Student: A tryptophan sits among the leucines and arginines of this site. What protein does it belong to?

Tutor: The 4'-phosphopantetheinyl transferase N-terminal domain-containing protein from Pseudidiomarina. All structures and outcomes here are model predictions, so experiments might disagree.

Student: The target sequence is: MMTFTTDLQTLLPQLSPWLSETEAAHALTYQHPARQQQYQGGRALLRQLVCETHGYAPEQVHIRRQPNGAPLLQIAGVSWFCSISHTANAVAVAASPTQPLGIDIEQLKPRRRQDAIIKQYQNGFFVDIGPNDLEGFYQRWTLAEAVTKLEQGLLLKTLRRDPSNYLKKAEFQHQDHCLTCLYRP

We start from this 69-residue minibinder: NKKHIEIYLLFLDVARAMDKDIDEEDMDRLAQILLEEHGEEENITEEDVKEYLNSDDFDFEDYASYSGY

How do they meet?

Tutor: On the binder's first helix, Leu9 and Leu12 rest against that tryptophan, the target's Trp141. The binder's Glu6, Asp19 and Asp28 form salt bridges with target arginines. Each variant is compared with the template, the best design so far.

Student: Is A17F/D21E worth pursuing for binding?

Tutor: No, it is predicted to bind worse. In the template, Ala17 on the first helix grazes the target's Asn68 and Gly69, and loop residue Asp21 grazes its His32. Both replacements are larger, but the variant has no reliable placement, so the cause is unclear.

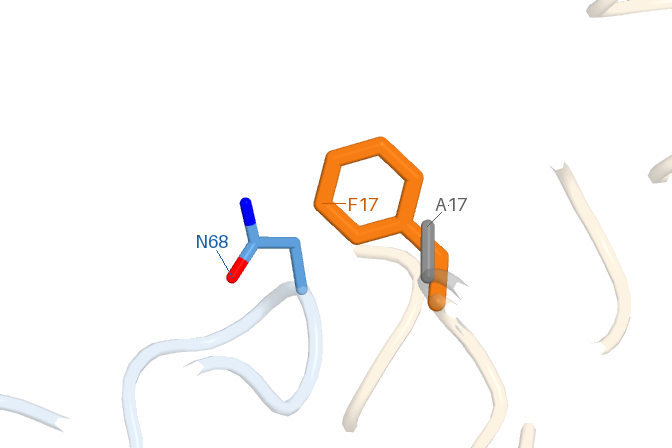
A17F overlaid on the template's pose near the target's Asn68, with the old side chain gray, the new one orange and target residues blue. Each close-up shows one of several predicted models, with close polar atoms joined by dashes; the description keeps to bonds found in a majority of the models.

Student: Does I5H loosen the binder's hold?

Tutor: Yes, the predicted hold is greatly reduced. Ile5, on the first helix, lies against the target's Arg113 and Gln120. With histidine, no dependable pose emerges. A polar ring probably substitutes poorly for a branched hydrocarbon against the nonpolar stems of those side chains.

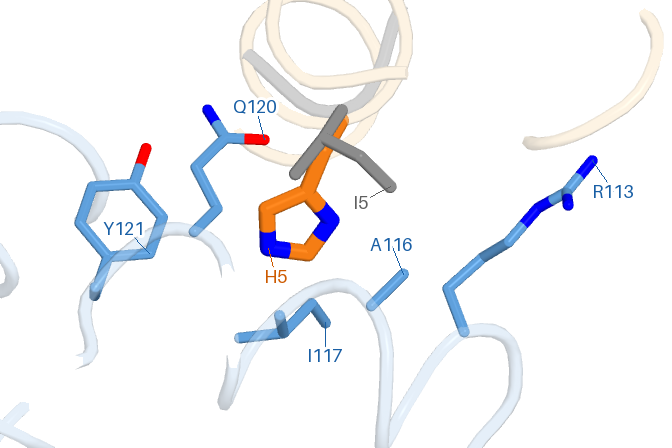
I5H overlaid on the template's pose, near the target's Arg113, Ile117 and Gln120.

Student: After K2F/D28E, how well does it bind?

Tutor: Probably far less well, and its position becomes uncertain. The binder's Lys2 leans on the target's Gln120 and hydrogen-bonds to it through the backbone, while Asp28, on the second helix, pairs with the target's Arg112 and Arg113. Losing a flexible cation or lengthening the acid could each hurt.

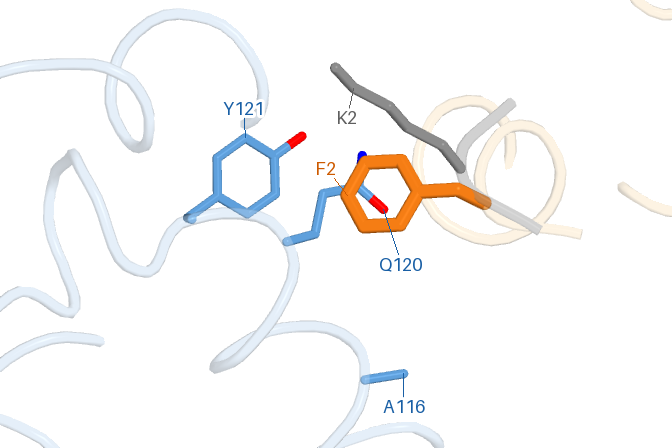
K2F overlaid on the template's pose, beside the target's Ala116, Gln120 and Tyr121.

Student: Is D13E/E24P an improvement on the template?

Tutor: No, it is a large predicted step backward, without a trustworthy pose. The binder's Asp13 hydrogen-bonds to the backbone of the target's Leu155, close to the like-charged Glu145. Glutamate keeps that charge and changes the reach. Proline removes the acid that binder Glu24 offers to target Arg111 and may distort the second helix. Either could be responsible.

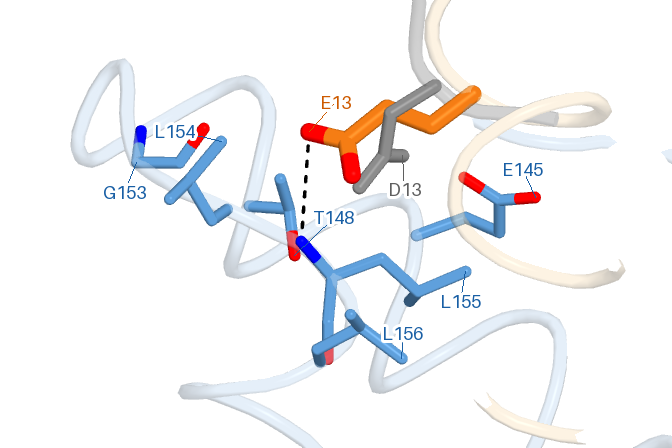
D13E near the target's Glu145, Leu154 and Leu155.

Student: What does D28E/Y63F do to complex formation?

Tutor: It is predicted to be strongly disfavoured, and the binder cannot be placed with confidence. The acid facing the target's Arg112 and Arg113 is lengthened again. Tyr63, on the binder's fourth helix, loses its hydroxyl, though it has no lasting target contact in this template. Their shares cannot be separated here.

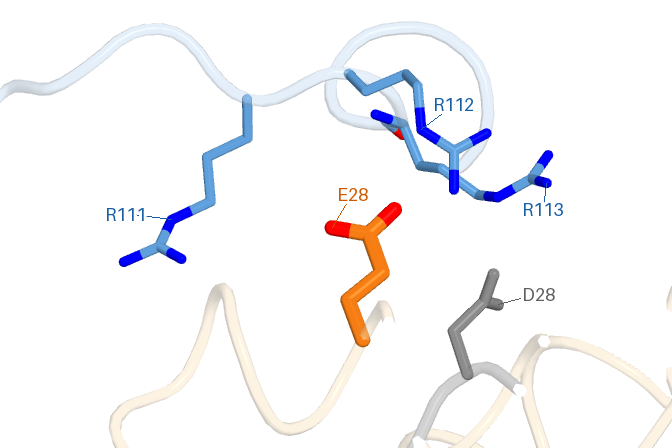
D28E beside the target's Arg111, Arg112 and Arg113.

Student: Does Y69F make the binder less effective?

Tutor: Yes, much less effective in the prediction, with no settled pose. Tyr69, the binder's last residue, makes no consistent target contact in the template, so the contacts don't explain why removing its hydroxyl costs so much.

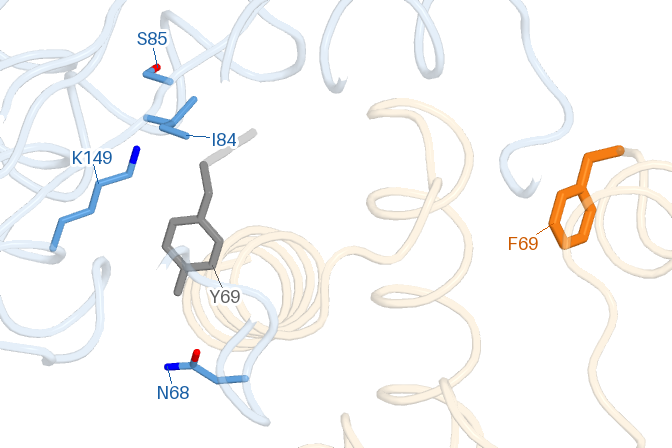
Y69F overlaid on the template's pose, near the target's Asn68, Ile84 and Lys149.

Student: Is D28E alone worth pursuing?

Tutor: No, predicted binding is worse and the pose uncertain. The charge is preserved, so the shorter aspartate may simply fit the target's Arg112 and Arg113 better. The drop is smaller than in either pair containing D28E, suggesting that K2F and Y63F added to those losses.

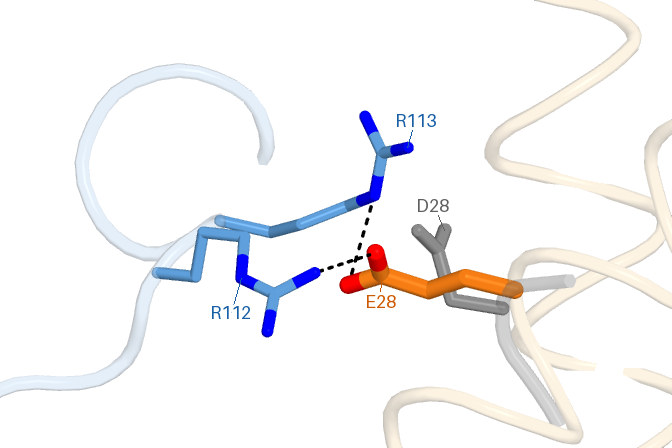
D28E facing the target's Arg112 and Arg113.

Student: Does K2H/E6S weaken the hold?

Tutor: Yes, the modelled hold is far weaker, with no clear pose. Histidine replaces the lysine lying along the target's Gln120, and serine cannot reproduce the salt bridge from binder Glu6 to target Arg160. Losing that bridge plausibly matters, but neither mutation is isolated.

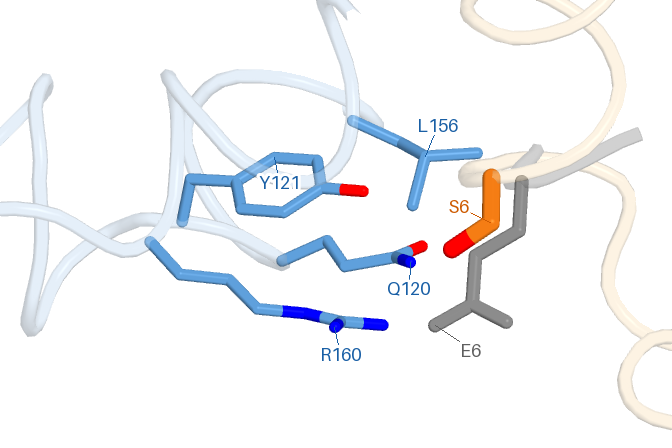
E6S overlaid on the template's pose, near the target's Leu156 and Arg160.

Student: How well does it bind after I5A?

Tutor: Probably far less well, again without a reliable placement. Alanine removes most of the side chain that meets the target's Arg113 and Gln120. Together with the histidine result, this suggests the position needs nonpolar bulk.

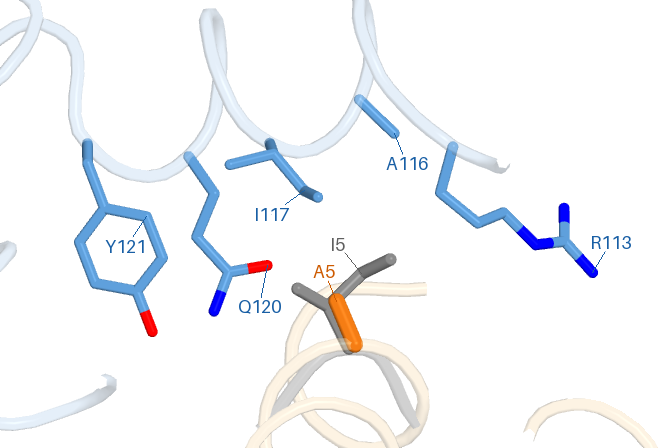
I5A overlaid on the template's pose, near the target's Arg113, Ile117 and Gln120.

Student: Does A17R/D21N improve on the template?

Tutor: Yes, it is a predicted improvement and becomes the template. Where alanine only brushed the target, the binder's Arg17 reaches the backbone of target Gly153 and hydrogen-bonds to it. Asn21 makes no persistent contact. The binder's tail also engages the target: Ser67 hydrogen-bonds to Asp104, Gly68's backbone to Lys149, and Tyr69 settles against Gly69. Binder Glu46 leaves target Leu154. The arginine's reach may help, but so might removing the charge at position 21.

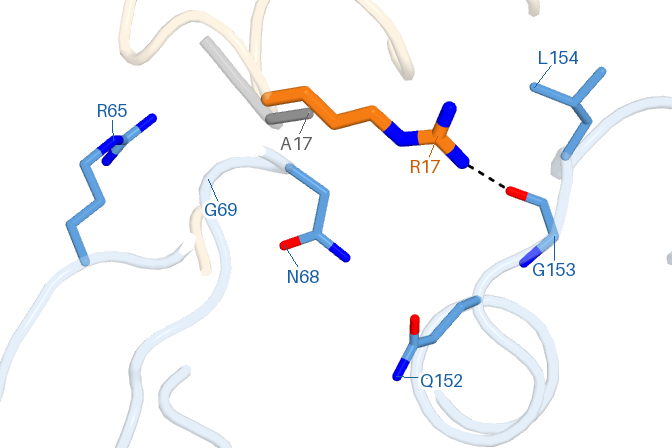
A17R among the target's Asn68, Gly69, Gly153 and Leu154.

Student: What does M18F/A64S do to complex formation?

Tutor: It is predicted to be favoured, so both mutations are carried forward. On the binder's first helix, Met18 only skims the target's Arg65, whereas Phe18 lays its ring against Asn68. Position 64, on the fourth helix, stays in light contact around the target's Ala88. Binder Arg16 gains a salt bridge to target Asp104 and presses against Glu145, though it nears the like-charged Lys149. The binder's Ser67 and Leu10 lose the target's Asp104 and Leu154, respectively. Better packing may contribute, but the credit belongs to the pair.

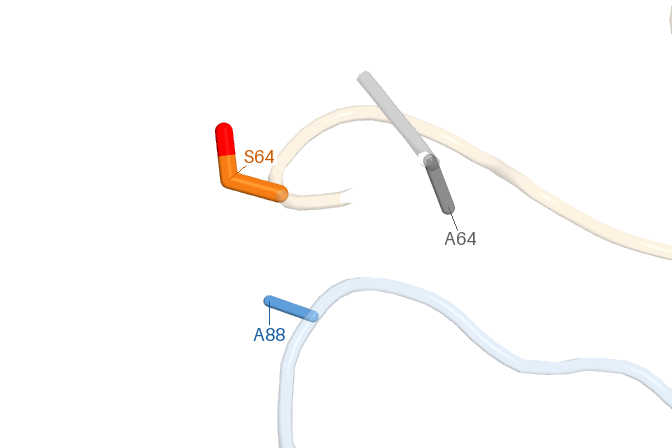
A64S near the target's Ala88, with the old binder overlaid on the new pose.

Student: Does Y63F alone make this template less effective?

Tutor: Yes, it is predicted to bind less effectively. The binder's Tyr63 now rests against the target's His32 and Arg35, and phenylalanine keeps only His32. Binder Ser65 gains a backbone hydrogen bond to target Thr87, but Leu9, Asp13 and Tyr66 lose contacts with the target's Leu159, Leu155 and His86, respectively. The hydroxyl may help seat the ring in these polar surroundings.

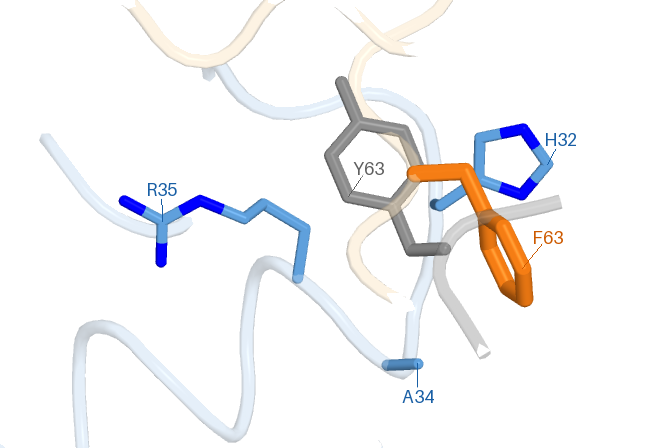
Y63F beside the target's His32, Ala34 and Arg35.

Student: Is D28W/Y66H worth pursuing?

Tutor: No, it is predicted to bind far worse. The binder's Trp28 touches the target's Arg113 but cannot keep aspartate's salt bridges to it and Arg112. In the tail, Tyr66 lies against the target's Arg35 and His86, whereas the smaller histidine only skims His86 and Thr87. The binder's Asn21 and Glu25 find new partners, but Ile5, Leu9 and Asp13 each lose a contact. Lost charge pairing and lost packing probably both count.

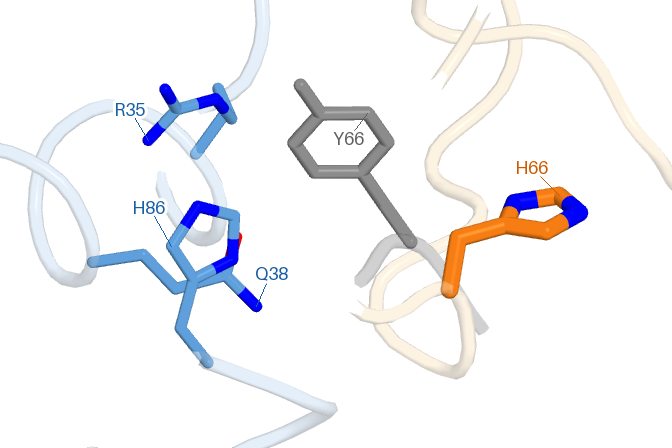
Y66H near the target's Arg35, Gln38 and His86.

Student: Does K20G loosen the hold?

Tutor: No, the predicted hold becomes much firmer, and this is the new template. Lys20, in the loop after the binder's first helix, has no stable target contact, and glycine only brushes the target's Arg35. But the pose shifts: the binder's Ile5, Glu6 and Leu9 gain packing against the target's Ile117, Leu156 and Leu155, respectively. Binder Asp13 gives up its contacts with Leu155 and escapes the like-charged Glu145. Glycine's flexibility, or the removal of a positive charge near Arg35, may let the helix seat better.

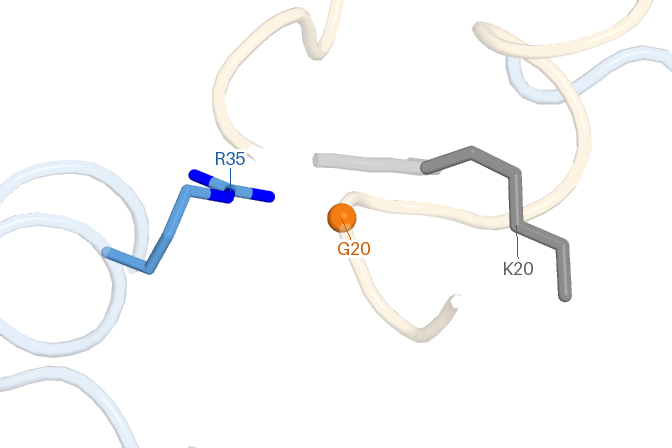
K20G near the target's Arg35.

Student: How well does it bind after L9F/F58Y?

Tutor: Probably far less well, with no dependable pose. The binder's Leu9 nestles among the target's Tyr121, Trp141, Leu155, Leu156 and Leu159, where a rigid ring may not fit. Loop residue Phe58 only grazes the target's Arg113. Crowding at position 9 is the likelier cause, though it isn't isolated.

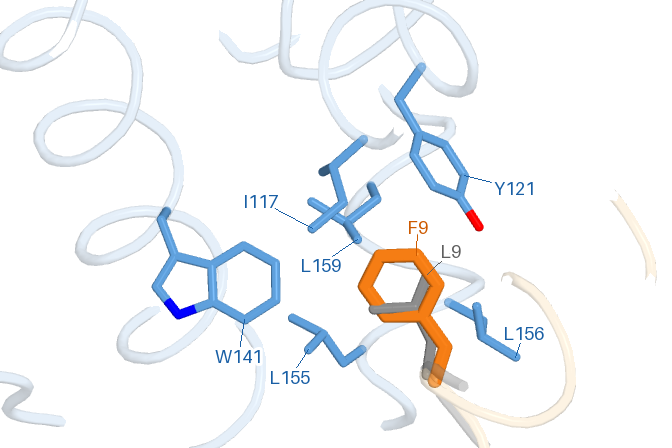
L9F among the target's Tyr121, Trp141, Leu155, Leu156 and Leu159.

Student: Which design is best overall?

Tutor: The one carrying A17R/M18F/K20G/D21N/A64S, which has a confidently modelled interface and is predicted to bind far better than the start.

Its sequence is: NKKHIEIYLLFLDVARRFDGNIDEEDMDRLAQILLEEHGEEENITEEDVKEYLNSDDFDFEDYSSYSGY

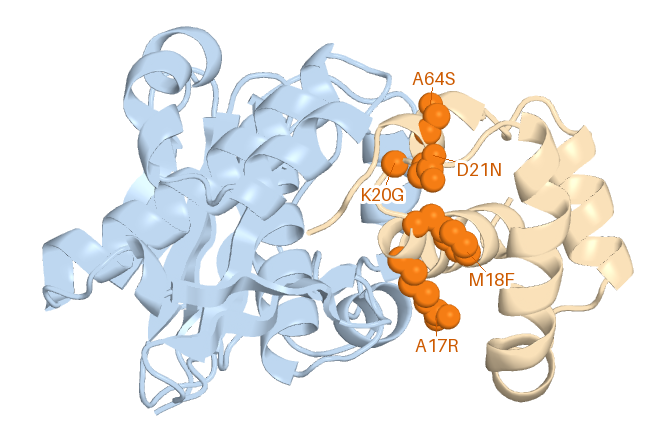
The final complex, with the target pale blue, the binder pale orange and side chains that differ from the start as orange spheres.

Student: What does this target want from a binder?

Tutor: The predictions favor a first helix with an aliphatic face: Ile5 against the target's Arg113, Ile117 and Gln120, Leu9 and Leu12 against Trp141, and Leu10 against Leu154 and Leu156.

Around that core they favor complementary charges. The binder's Glu6 and Glu42 pair with the target's Arg160, Glu41 with Lys157, Asp19 with Arg35 and Arg65, Asp62 with Arg113, and Arg16 with Glu145. They also favor glycine at binder position 20 and tyrosines in the tail, where Tyr66 hydrogen-bonds to the target's Glu145 and Tyr69 lies against Pro71 and Lys149.

They argue against a small or polar residue at binder position 5 and, less certainly, a ring at 9. On the templates where they are tried, lengthening Asp28 and removing the hydroxyl from Tyr63 or Tyr69 also weaken predicted binding, so even conservative mutations call for caution.